# Mutating a nanobody against HisH

The target was imidazole glycerol phosphate synthase subunit HisH from Methanopyri.

Target sequence: MAVVEYGVGNLNSIYRAIKTVGHEPVITDDPEQVRAADAVVLPGVGHFGAAAERLKERGLDDAVLDGVGTVPVLGICLGMQLLMEESMEAPGVEGLGVFEGTCVRLPEGVKVPHMGWNEVRFECKLFEEFDGEMFYFVHSYRVSPENSKIVLGTTEYGEEFPSVIGDEKRRVYGTQFHPEKSGPIGLSLLEKVLEEG

Starting nanobody, numbered sequentially along the chain: QVQLVESGGGLVQSGDSLRLSCTASGRTRGIFVYGWYRQAPGKRRELVADIFNNGRIDYADSVKGRFTISRDNTKDTVYLQMNSLKPEDTAVYYCNAEYVRSGRQYWGKGTQVTVSS

Co-folded model of the target and the binder:
């Protein structure tokens, strides 16, 4: 199991979470280790443009894409946003393009960043046991998919927005929240994606 | 920018076997699944079998136990071994490839399989 390291964020929480659910993670910036993994976690916090550039510099963008459709792939927070084609946070910079659409800033009239625990309403069978549960969010942008069929869960914060996206056929998922920081329910969701995703 | 070329179709008798081939060329990096589909006259195109990059294989119920999909990873070639053919297997058989980005699909022109009784 590979946790992609591309120079953004502290990976200790996701590393420990994966171990707690019974798997052996490898934190790596080596594309060949990512390609050889039986699951891929794309974590991250920070700026979309910097993250996308670092992935490309290392060939990690292609390595992650090679996992899509082959092994479970999970994007967390910024990692979820990187699954989109682009972001308004960094005009002209391409994401991984797994899903069509962009990322937009949270609306006027709420505190940005959205920081704290919030409910997720799930609309898919894979995650139905988690419907209505609380997860930890910290973000200023959110995905805006072209295709509503990839929306697996939603959250209310000034507006309803996709907090979970995915495609079971391609075995790729994204969460805007941090399952590794969302207590036992977050760990259970993480385990579900890595084992059944 | 992917081209799929099918071959191996023909006219056979009930109970016979055929092997279809599909060769992919062009920018094949990023294809995560190859599939065989078929379309009989007046019917919708239907999935026959899929083979994924990780070795997962799915079959339509109507062909389970008779058809086998396989892949030569070194040649970008996918095969459909069709055994115990029946007249209801008569159709144009299409190769399909699905891309990891945006779910883009590529289709071959098809190869005719005709099974006489």
């Amino acid at each position: 199991m590979a946790v992609v390291e591309y120079g953004v964020g502290n990976l200790n929480s996701i590393y420990r979470a994966i171990k707690t659910v019974g798997h052996e993670p490898v934190i790596t910036d080596d594309p060949e280790q990512v390609r050889a993994a039986d699951a891929v976690v794309l974590p991250g916090v920070g700026h979309f443009g910097a993250a996308a550039e670092r992935l490309k510099e290392r060939g990690l963008d292609d390595a992650v894409l090679d996992g899509v459709g082959t092994v479970p792939v999970l994007g967390i927070c910024l990692g979820m946003q990187l699954l989109m084609e682009e972001s308004m946070e960094a005009p002209g910079v391409e994401g991984l393009g797994v899903f069509e659409g962009t990322c937009v800033r949270l609306p006027e009239g709420v505190k940005v960043p959205h920081m704290g625990w919030n409910e997720v309403r799930f609309e898919c069978k894979l995650f139905e046991e988690f419907d209505g549960e609380m997860f930890y969010f910290v973000h200023s942008y959110r995905v805006s998919p072209e295709n509503s069929k990839i929306v697996l869960g939603t959250t209310e914060y000034g507006e309803e927005f996709p907090s979970v996206i995915g495609d079971e056929k391609r075995r790729v998922y994204g969460t805007q929240f941090h399952p590794e920081k969302s207590g036992p329910i977050g760990l259970s969701l993480l385990e579900k994606v890595l084992e059944e995703g | 920018q992917v081209q799929l070329v099918e071959s191996g179709g023909g006219l056979v008798q009930s109970g016979d076997s055929l092997r279809l081939s599909c060769t992919a060329s062009g920018r094949t990096r990023g294809i995560f699944v190859y599939g065989w589909y078929r379309q009989a006259p007046g019917k919708r195109r239907e999935l026959v079998a899929d083979i994924f990059n990780n070795g997962r294989i799915d079959y339509a119920d109507s062909v389970k136990g008779r058809f086998t999909i396989s892949r030569d990873n070194t040649k970008d070639t996918v095969y459909l071994q069709m055994n115990s053919l029946k007249p209801e297997d008569t159709a144009v058989y299409y190769c399909n490839a699905e891309y990891v980005r945006s779910g883009r699909q590529y289709w071959g022109k098809g190869t005719q399989v005709t099974v006489s009784s």

All complexes were modeled, so every structure and binding outcome is a prediction rather than a measurement.

## CDR1 and CDR3 at the target's loops and helix

Round 1 made G30->Y + S102->G in the binder. G30, in CDR1, had no stable contact, while S102, in CDR3, formed a backbone hydrogen bond with target V98 and rested against E100. Through these mutations, predicted affinity rose, and the variant became the baseline.

Y30 hydrogen-bonded to target D62 and lay against L65, both helical residues. G102 bonded backbone to backbone with target G97 and V98. Tyrosine's reach or glycine's flexibility may have helped, but neither was tested alone.

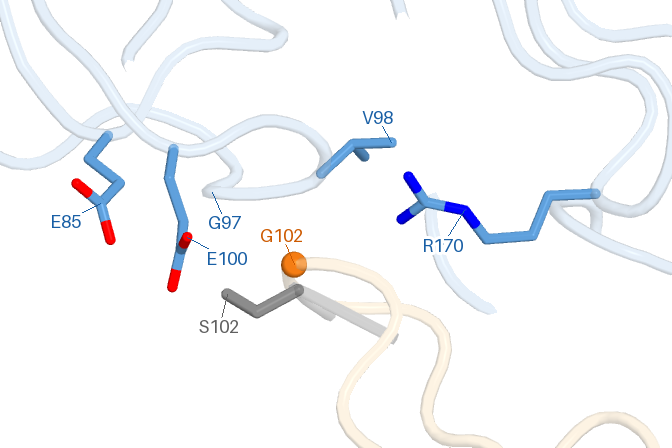
S102->G, with the old side chain gray, the new residue orange and target residues, including G97, V98 and E100, blue. These views use one predicted model apiece and draw its polar contacts as dashes; the description keeps to bonds found in a majority of the models.

Round 2 made R29->P + F32->Y in CDR1. R29 formed a salt bridge with target D66, though near the positive R35, and F32 lay against target loop residues G69, K169 and R170. Carrying both mutations, the binder was predicted to be weaker than the baseline. Y32 kept all three contacts, while P29 made no lasting ones, suggesting that the lost salt bridge mattered.

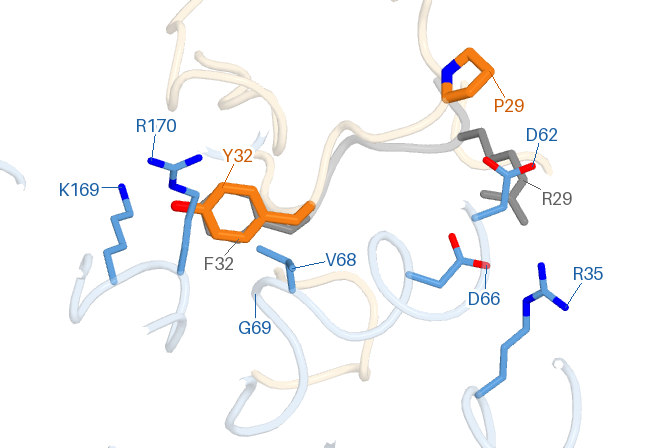
R29->P + F32->Y near target R35, D66, G69, K169 and R170.

Round 3 applied F32->Y alone, replacing the ring that touched target G69, K169 and R170. The computed verdict was neutral, and the baseline stood. Y32 touched G69 and R170 but not K169. Since tyrosine was tolerated, proline probably caused the previous decline.

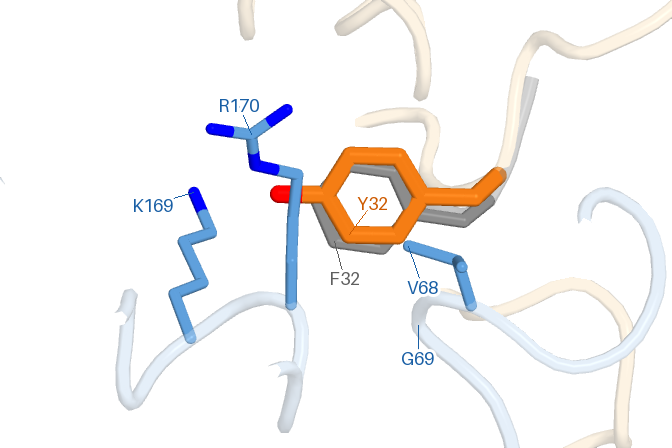
F32->Y near target V68, G69, K169 and R170.

Round 4 made F32->G + E98->T. Besides that ring, it replaced a CDR3 glutamate that lay against target K169 and formed a salt bridge with it. Predicted association was strongly disfavored relative to the baseline. No reliable binding orientation emerged. Losing aromatic packing, charge pairing or both could have been responsible.

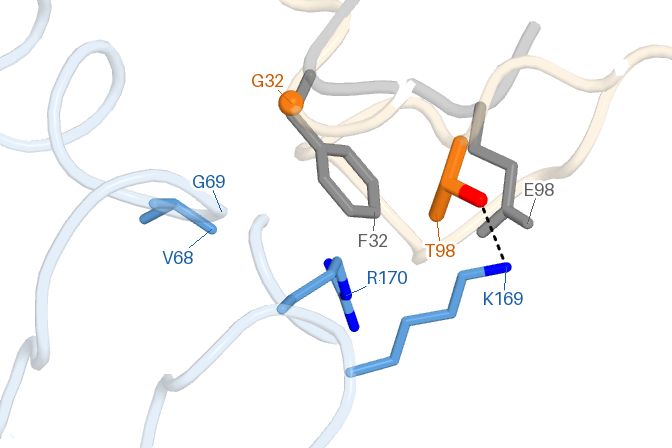
F32->G + E98->T with target V68, G69, K169 and R170.

Round 5 made Y99->D in CDR3, where the tyrosine only grazed target R170. With this mutation, modeled affinity rose, and the baseline gained D99. The aspartate also only grazed R170, and binder R101 lost contact with target G97, so contacts did not explain the gain. A negative charge might have suited the positive K169 and R170 at longer range.

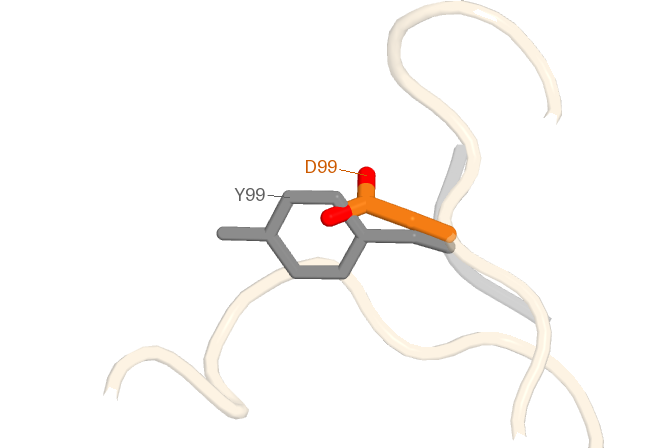
Y99->D, with no target residue near enough to draw.

Round 6 made F32->Y on the D99 baseline, where F32 still touched target G69, K169 and R170. Carrying it, the binder was predicted to be stronger, and Y32 joined the baseline.

The ring again touched only G69 and R170. Elsewhere, binder Y30 gained packing against target D62, and binder N54 gained a hydrogen bond to the backbone of target T70. Binder E98 stopped packing against K169, and R101 lost its bond to the target's L96 backbone. The contrast with round 3 suggested that this mutation's value depended on the surrounding sequence.

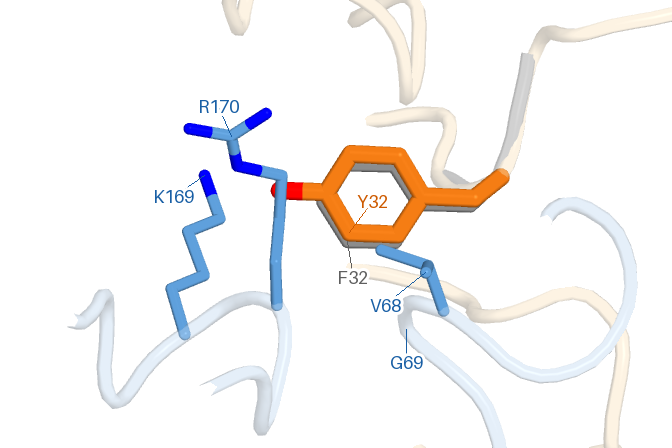
F32->Y on the D99 baseline, near target G69, K169 and R170.

## CDR2 and the edges of the interface

Round 7 made N54->V + V100->Q. N54, in CDR2, hydrogen-bonded to the target's T70 backbone. V100, in CDR3, rested against target V68 and bonded through its backbone to R170. The computed verdict was strongly unfavorable, and the pair was dropped.

V54 touched T70 without the hydrogen bond. Q100 kept valine's contacts and added bonds to the backbone of target L65, D66 and V68, while binder Y30 stopped packing against D62. More hydrogen bonds did not ensure a better design, perhaps because burying a polar amide is costly, although either mutation could have done the damage.

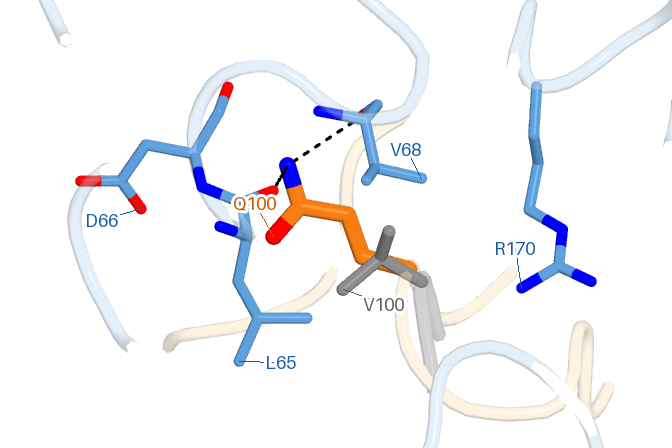
V100->Q near target L65, D66, V68 and R170.

Round 8 made R104->K at a CDR3 position without lasting target contact. Predicted association was on par with the baseline, which was kept. Lysine preserved the charge and likewise stayed clear of the target, probably explaining the indifference.

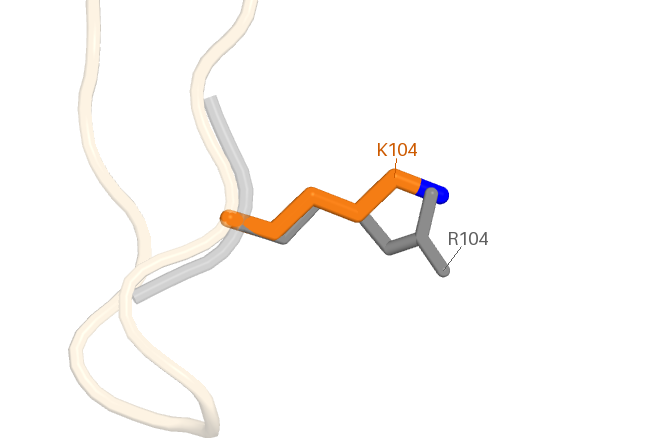
R104->K, with no target residue close enough to show.

Round 9 made F52->W in CDR2, where the phenylalanine lay against target K169. With this mutation, predicted affinity fell. W52 still touched K169, but binder D50 lost its salt bridge to that lysine, and N54 lost its bond to target T70. The larger ring may have displaced these neighbors.

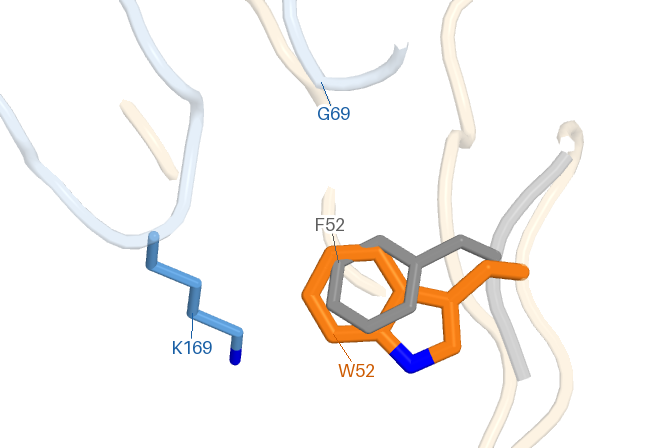
F52->W beside target G69 and K169.

Round 10 made I57->T at a CDR2 position with no persistent target contact. Carrying it, the binder was expected to bind about as well as the baseline, and I57 stayed. Threonine made no stable contact either, so its added polarity probably mattered little.

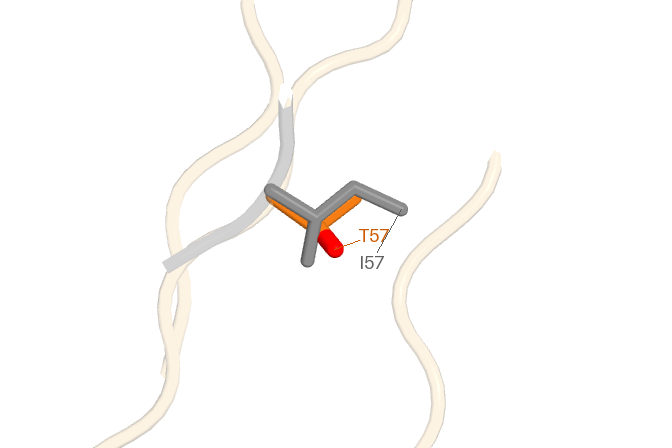
I57->T, with no target residue within drawing range.

Round 11 made N54->V + R56->W in CDR2. N54 bonded to the target's T70 backbone, while R56 had no regular partner. The modeled verdict was unfavorable.

V54 rested against T70 and W56 against target K169, but binder D50 lost its salt bridge. Binder Y32 left target G69, and Y30 shifted its packing from target D62 to D66. Both variants containing V54 had fared worse, hinting that asparagine's hydrogen bond mattered, though N54->V was never isolated.

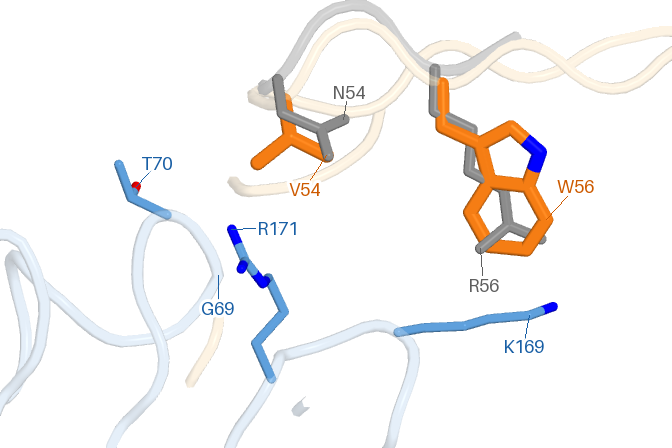
N54->V + R56->W near target G69, T70, K169 and R171, with the old binder overlaid on the new pose.

Round 12 made T28->I + R104->K, in CDR1 and CDR3, where neither original residue held a target contact. Predicted association was on par with the baseline, and neither was adopted. Both replacements stayed off the target. Binder D50 lost its salt bridge to target K169 here too, so that loss alone probably did not explain the earlier declines.

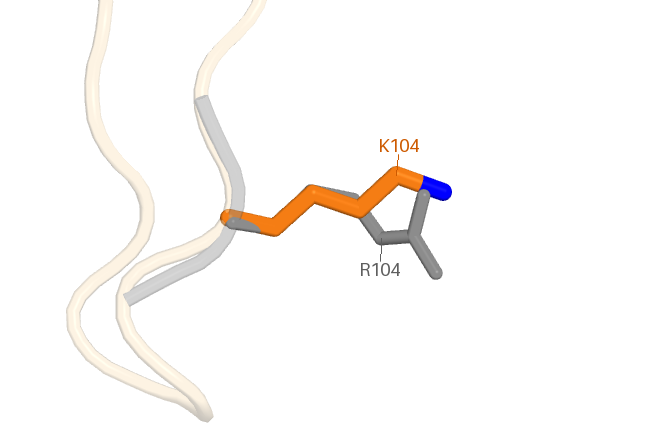
R104->K, with no target residue nearby to draw.

## Binder position 32 and the target's G69 and R170

Round 13 made Y32->W, replacing the ring that lay against target G69 and R170. With this mutation, predicted affinity fell sharply. W32 kept both contacts and reached target K169, but the binder's D50 salt bridge and N54 hydrogen bond disappeared. The site probably had too little room for a double ring.

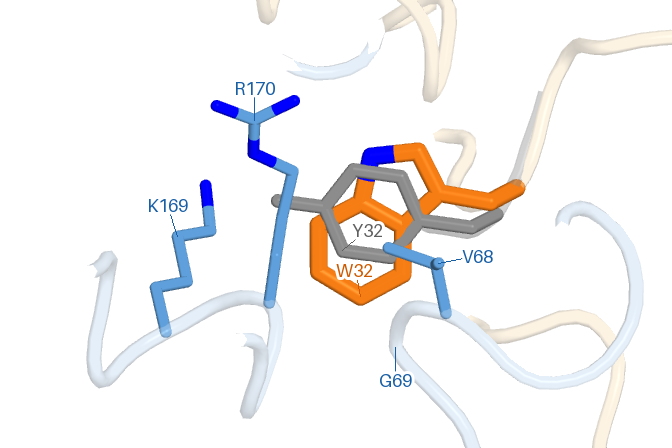
Y32->W near target V68, G69, K169 and R170.

Round 14 made Y32->D, exchanging the same ring at target G69 and R170 for a short acid. Carrying it, the binder was predicted to be far weaker than the baseline. The complex had no dependable arrangement. Pairing with nearby positive charges apparently could not replace the ring's packing.

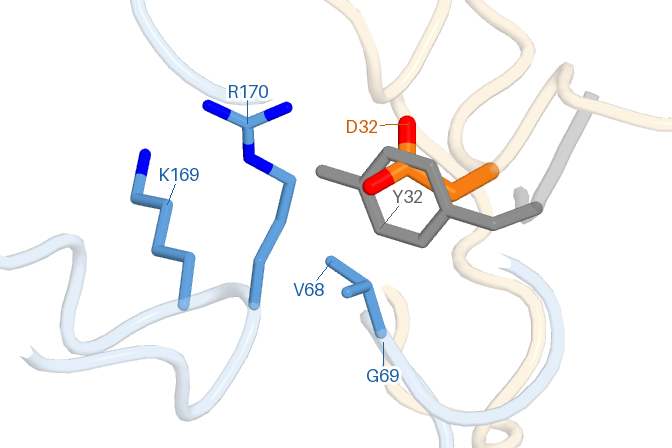
Y32->D with target V68, G69, K169 and R170.

Round 15 made Y32->R, again replacing the tyrosine against target G69 and R170. The computed verdict was strongly unfavorable. The binder's placement was again uncertain. Arginine lacked the ring and may also have been repelled by target K169 and R170.

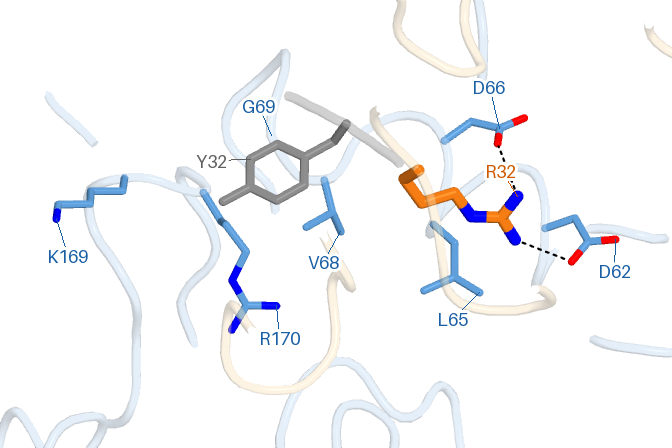
Y32->R with target residues including D66, G69, K169 and R170.

## What the target wants from a binder

The best design came from round 6 and carried G30->Y + F32->Y + Y99->D + S102->G. It was predicted to bind far better than the starting nanobody, with moderate confidence in its interface.

Final sequence: QVQLVESGGGLVQSGDSLRLSCTASGRTRYIYVYGWYRQAPGKRRELVADIFNNGRIDYADSVKGRFTISRDNTKDTVYLQMNSLKPEDTAVYYCNAEDVRGGRQYWGKGTQVTVSS

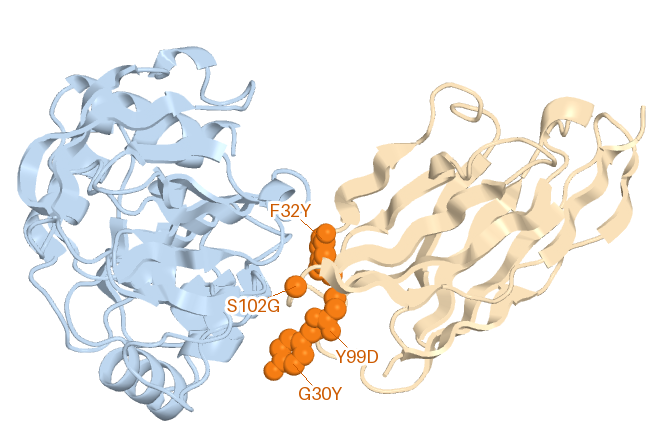
The final complex, with the target pale blue, the binder pale orange and side chains differing from the start as orange spheres.

The predictions favor a single aromatic ring at binder position 32, preferably tyrosine alongside D99, against target G69 and R170. Around target K169, they favor phenylalanine at binder position 52, accompanied by the acids D50 and E98. Along the target's helix, they favor keeping binder R29 paired with D66.

With less certainty, because these positions changed only in pairs, they favor binder Y30 against D62 and L65, N54 bonding to T70, a compact hydrophobic V100 against V68, and G102 along the backbone of G97 and V98.

The predictions argue against tryptophan at binder positions 32 and 52, charged residues at 32, and probably proline at 29. The mutations tried at 28, 57 and 104, away from the target, offered no predicted benefit.